A glutamate sits about a helical turn from a pair of tyrosines on the target, tubulin-specific chaperone A from Saccharomycodaceae, offering a negative charge amid aromatic and aliphatic side chains.

The target sequence: MPPSKLYIKTKALERLLKEEDYYKKELQDQQKLVNTLKDDKSVDPYELKKHIEVLQDTERLFPSLYQKIDEFKVDLENYLKEFSKDSGVSSVQNESSESAPNTNTEAPTANGHGSLSPIDKVEIETLQPLIDELLQKATLAVKNFNSLH

The starting design, a 72-residue minibinder: QSLSASEYAKYYREIVLSSFGSMPLKINKIWLKMRIRFYKKLLKKAKKAGDEEEAEEAEVEIAVLEALLAQL

Co-folded model of the target and the binder:
């Protein structure tokens, strides 16, 4: 059975955020190495230049990386809105305080797509804590990057 | 979680291709190479820790990314 689009979009964002963490650590290590080599009089200038070029390649990645993080975040958010609209129910933070029964049972009867199956509802419940964490992390990551420019 | 590696690789490849389609080819190649490096490092780490599930996921990711790079 193929993975759901929700699962794929969730894992894609998760992978980008893991890559962000890795590339940030790699950038720090590359900067420390270049700084150390600049002070070492025995270092071949050609070897130093190679390390500087690797550092520059890594730096050039970050604008594109954060652009994609934001794109995948928005794409996942938009996809979740489609589920909300089709089901008439979305992830609600405080369902236990809800005594009003206005959970309109008339789900849209879109033919052949967009309808929530019982499996889809279980999958949303299972993935929702991870999705919430990832969306929050992505929002913060993009905000932090934009604030530095 | 009953997906075969080839089924997972198929769907992940489509998402990766769509995310790179608006970027210059040179940037796509650099990013693919860095992603391959990242997952190779993750694979070594997962094997050392005995985390077979993470190791298998990393192997699938590397295979998909290398196939994409070979097409560019």
């Amino acid at each position: 059975m193929p993975p759901s689009k929700l699962y794929i979009k969730t894992k894609a964002l998760e992978r980008l955020l893991k890559e962000e963490d890795y590339y940030k650590k790699e950038l720090q290590d590359q900067q420390k190495l270049v700084n150390t080599l600049k002070d070492d009089k025995s270092v071949d200038p050609y070897e130093l230049k190679k390390h500087i070029e690797v550092l520059q390649d890594t730096e050039r990645l970050f604008p594109s990386l954060y652009q994609k993080i934001d794109e995948f975040k928005v794409d996942l958010e938009n996809y979740l809105k489609e589920f909300s609209k089709d089901s008439g129910v979305s992830s609600v933070q405080n369902e236990s305080s809800e005594s009003a029964p206005n959970t309109n049972t008339e789900a849209p009867t879109a033919n052949g797509h967009g309808s929530l199956s019982p499996i889809d509802k279980v999958e949303i419940e299972t993935l929702q804590p991870l999705i919430d964490e990832l969306l929050q992390k992505a929002t913060l990551a993009v905000k932090n990057f934009n604030s530095l420019h | 979680q009953s997906l075969s590696a080839s089924e997972y690789a198929k769907y992940y490849r489509e998402i990766v291709l769509s995310s790179f389609g608006s970027m210059p080819l040179k940037i796509n190649k650099i990013w693919l190479k860095m992603r391959i490096r990242f997952y190779k490092k993750l694979l070594k780490k997962a094997k050392k820790a005995g985390d077979e599930e993470e190791a298998e996921e990393a192997e699938v990711e590397i295979a998909v990314l290398e196939a994409l790079l070979a097409q560019l």

All structures and outcomes here are model predictions, and none has been tested at the bench. That glutamate, target E19, met W31, R35, F38 and Y39 from the binder's second helix, while the first helix lay against target I8, K68 and F72. Each mutant was compared with the parent sequence, the best design up to that point.

The first mutant, F to E at position 38 with K to Y at position 41, ranked far lower. In the second helix, F38 had rested on target K18, E19 and Y22, and K41 on Y22. The mutant could not be placed reliably. Trading a ring for a carboxylate beside target E19 looked costly, but the two mutations could not be separated.

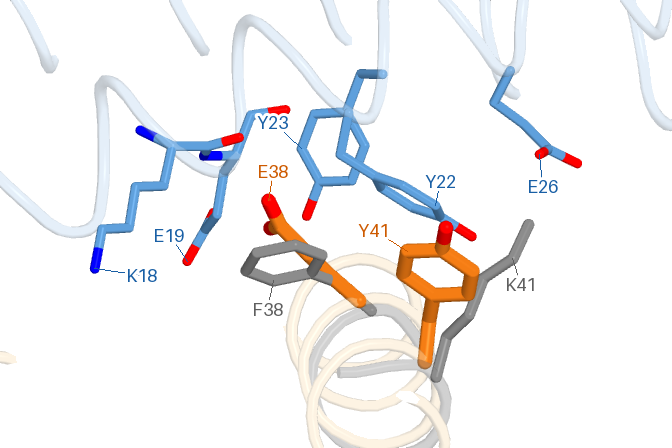
F38E and K41Y laid onto the earlier pose near target K18, E19 and Y22, with old side chains gray, new ones orange and target residues blue. The close-ups each come from a single predicted structure, whose polar contacts are dashed; the discussion ignores those that don't recur across predictions.

R to E at position 35 gave a poorer predicted binder. The arginine had formed a salt bridge with target E19 and a backbone hydrogen bond with Y23. No dependable pose emerged, probably because the reversal turned attraction to E19 into repulsion.

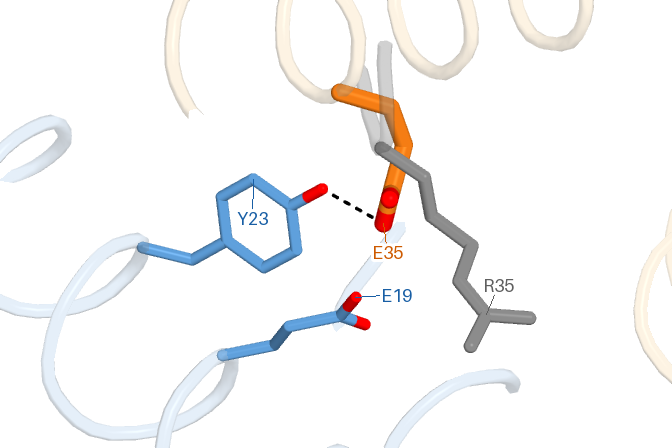
R35E beside target E19 and Y23.

Q to N at position 1 with R to K at position 37 ranked higher and became the parent sequence. The terminal residue made no lasting contact in either form. R37 had made none either, whereas K37 lay against target Y22 and paired with E26. That made the lysine the likelier contributor, though contacts also shifted elsewhere, including loss of the salt bridge from binder E61 to target R15.

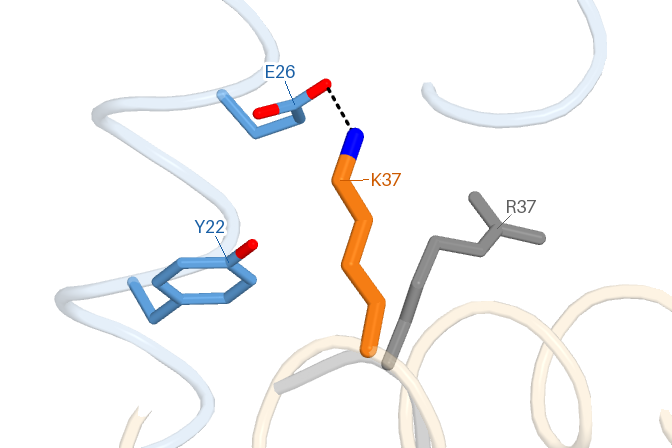
R37K beside target Y22 and E26.

Y to L at position 12 with I to L at position 15 left the ranking about level and was not kept. In the first helix, Y12 had touched target A12 and hydrogen-bonded to R15; L12 settled against I8, K11 and A12. Position 15 moved from target F72 to I8 and A12, and binder E54 lost a salt bridge to R15. New nonpolar packing may have offset the polar losses.

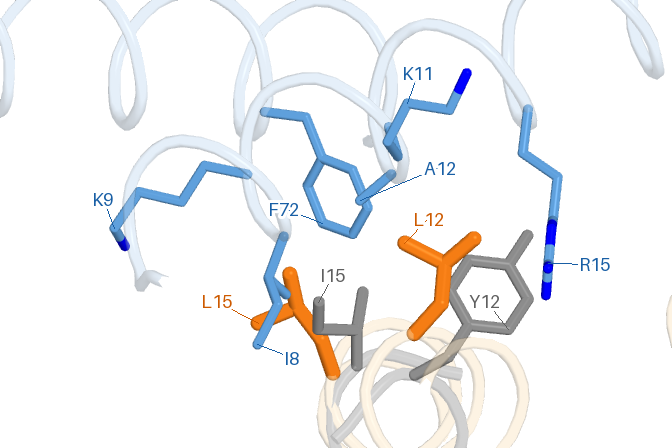
Y12L and I15L near target I8, K11, A12, R15 and F72.

I to L at position 15, now with S to E at position 19, produced a better predicted binder, and both were carried forward. L15 again left target F72, this time for A12. Where S19 had only grazed target K68 and F72, the glutamate made a backbone hydrogen bond with K68 and leaned on F72. Binder E61 also regained its bridge to target R15. The gain could not be assigned to either mutation alone.

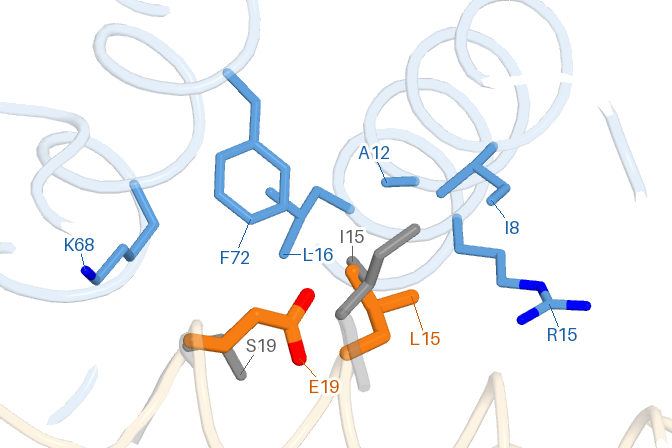
S19E and I15L near target A12, K68 and F72.

E to F at position 57 was expected to hurt badly. This third-helix glutamate had only brushed target R15. The phenylalanine packed against it, while binder W31 lost touch with target L16. Perhaps a negative charge near R15 was worth more than the added packing.

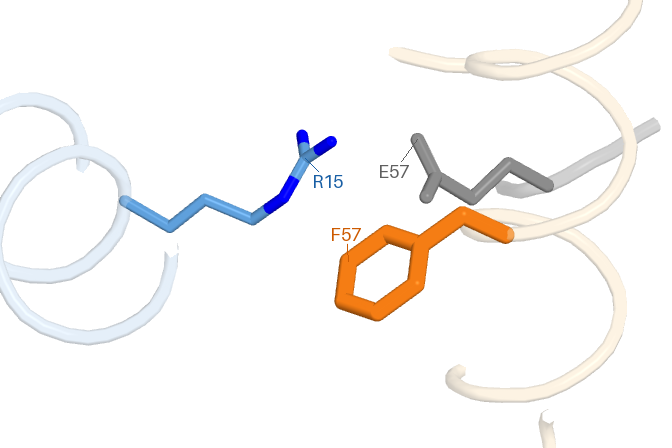
E57F beside target R15.

With E to N at position 19 and Y to R at position 39, the design was much less likely to bind, by the model. N19 kept the backbone bond with target K68 but lost F72. Y39 had been a marginal contact; R39 bridged to target E19 but brought its charge close to target R15. Binder R35 and K41 also let go of target Y23 and Y22, respectively. Either mutation could have been responsible.

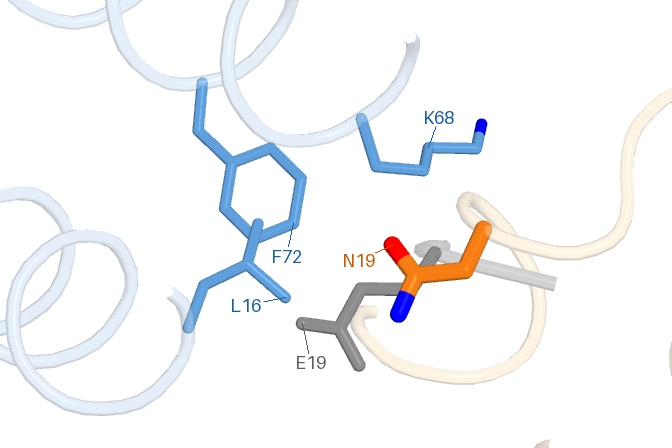
E19N near target L16, K68 and F72.

E to Q at position 53 made no real difference to the ranking and was dropped. Neither side chain at this third-helix position engaged the target consistently, so the charge apparently mattered little.

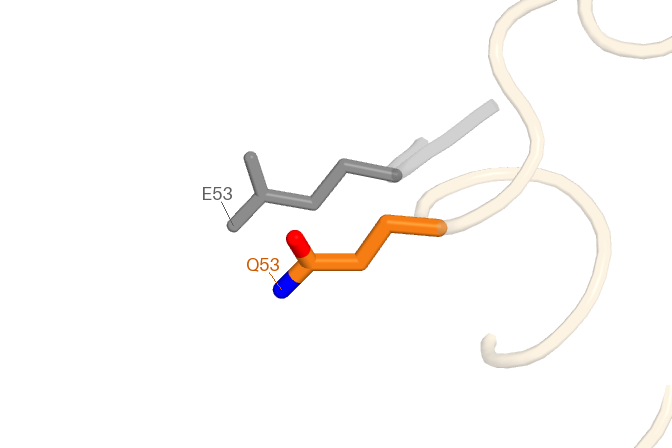
E53Q, with no target residue near enough to draw.

Y to F at position 11 ranked about the same, and the tyrosine stayed. Both rings rested on target I8, suggesting that the hydroxyl added little.

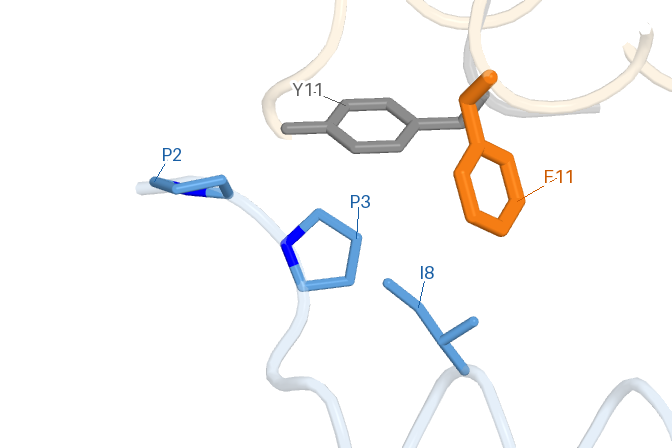
Y11F near target P2, P3 and I8.

On its own, E to N at position 19 made a far poorer predicted binder. The asparagine preserved the backbone bond with target K68 and the F72 contact, and even added packing against K68, so the contacts did not explain the drop. The glutamate's charge may have suited the nearby lysine, although no salt bridge was seen. This mutation was thus enough for a large loss without R39.

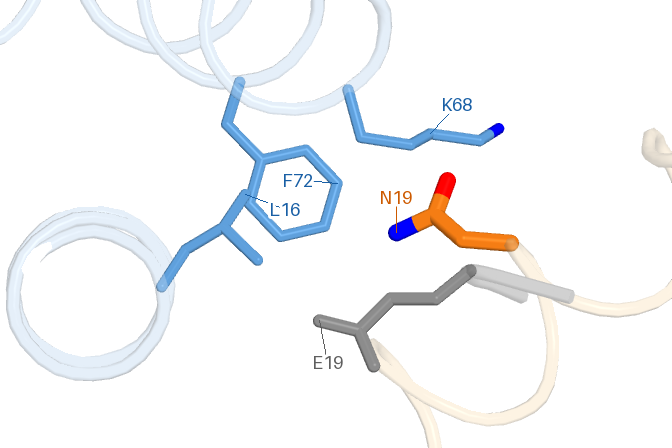
E19N alone, near target L16, K68 and F72.

L to S at position 15 with E to V at position 19 also ranked far lower. The small, polar serine gave up the leucine's contact with target A12. The valine touched target K68 and F72 but lacked the backbone bond. Losing the charge at 19 again fitted the result, though the serine could have shared the blame.

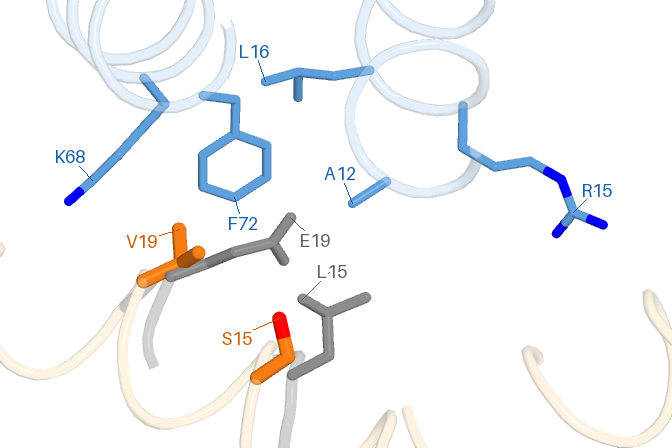
E19V and L15S near target A12, K68 and F72.

M to S at position 23 with K to Y at position 37 was expected to hurt a great deal. M23, in the loop between the first two helices, had covered target S64 and K68, and K37 had paired with target E26. Neither replacement held a contact, and binder W31 lost its hydrogen bond to target E19. The serine was presumably too short, and the tyrosine had no charge to offer E26.

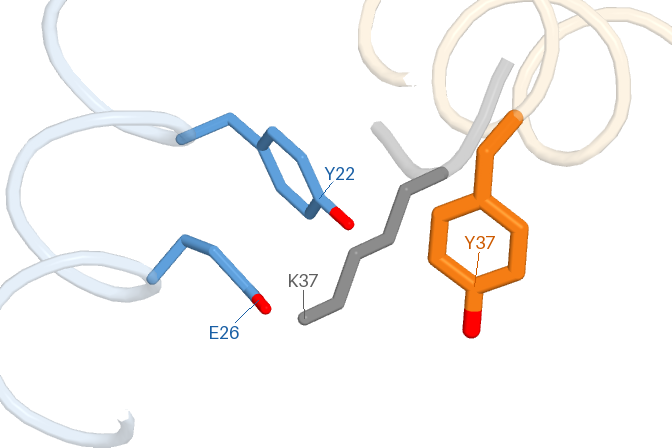
K37Y beside target Y22 and E26.

F to W at position 38 left the design far less likely to bind, by the model. The tryptophan met the same target residues, K18, E19 and Y22, but binder R35 lost its backbone bond with target Y23. The larger ring may have crowded this closely fitted patch.

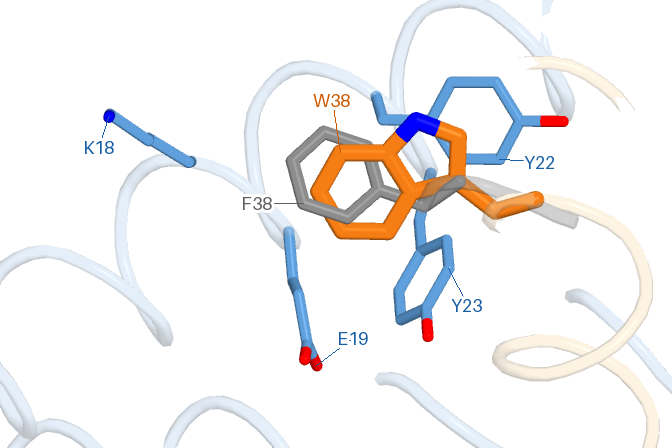
F38W against target K18, E19, Y22 and Y23.

W to R at position 31 with Y to R at position 39 ranked much lower. W31 had nestled among target L16, Y23, L61, S64, L65 and K68 while hydrogen-bonding to E19, whereas Y39 lay at the fringe. The model found no convincing pose. An arginine would plausibly fill that largely hydrophobic site poorly, but it was never tried without R39.

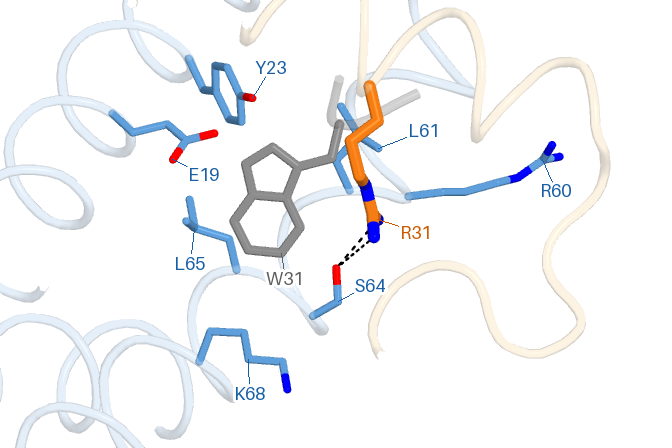
W31R among target E19, Y23, L61, S64, L65 and K68.

K to M at position 41 gave a better predicted binder and was adopted. Both side chains lay on target Y22, so the contacts alone did not account for the gain. Methionine has similar reach without the charge, and may have sat more comfortably on the aromatic ring.

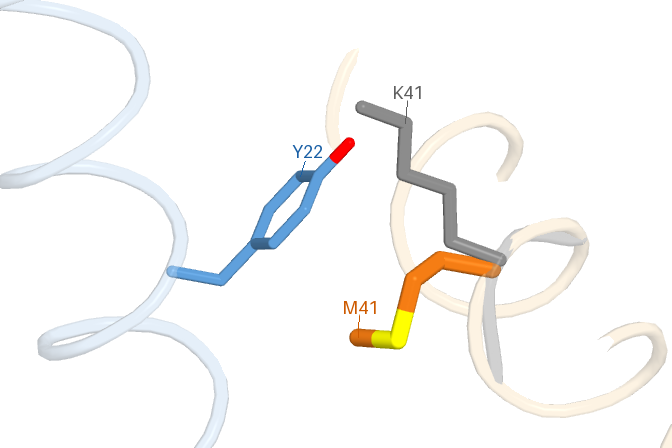
K41M against target Y22.

N to V at position 1 with K to Y at position 37 ranked far lower. The binder's terminus only skimmed target Y7 with either residue. Y37 abandoned the lysine's contacts with target Y22 and E26, and binder M34 lost E26 too. Both mutants carrying Y37 fared badly, which pointed toward the lysine's importance without isolating it.

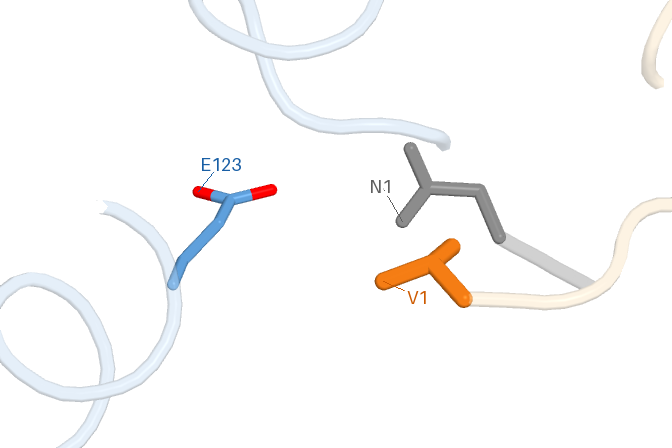
N1V, with the old binder laid onto the new pose and target E123 drawn.

The best design carried N1, L15, E19, K37 and M41. It ranked far higher than the start, with a confidently predicted interface.

Its sequence: NSLSASEYAKYYRELVLSEFGSMPLKINKIWLKMRIKFYKMLLKKAKKAGDEEEAEEAEVEIAVLEALLAQL

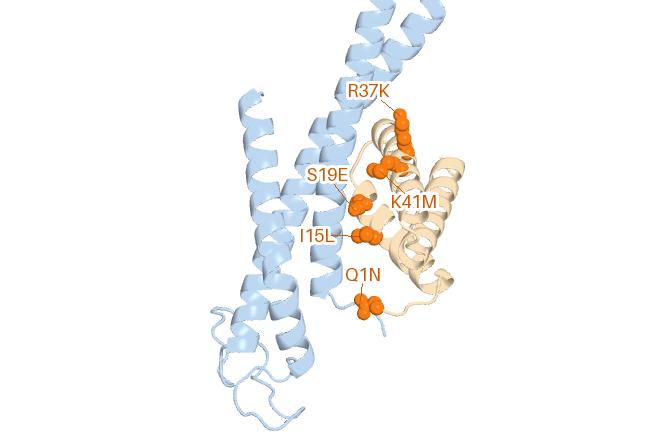
The final complex, with the target pale blue, the binder pale orange and side chains that differ from the start as orange spheres.

For this target, the predictions favored a second helix with a large aromatic, W31, against target L16, L61 and L65, and a positive R35 facing target E19. Around target Y22 they preferred phenylalanine at 38, methionine at 41 and, less certainly, a lysine at 37 that reached target E26. Near target K68 they favored glutamate at binder position 19 and probably the long, nonpolar M23; near target R15, the acidic E57, with E61 supplying a salt bridge. Positions 11 and 53 tolerated conservative changes. They argued against reversing the charge at 35, enlarging the ring at 38, putting asparagine at 19 or placing phenylalanine at 57, even where the replacement made just as much contact.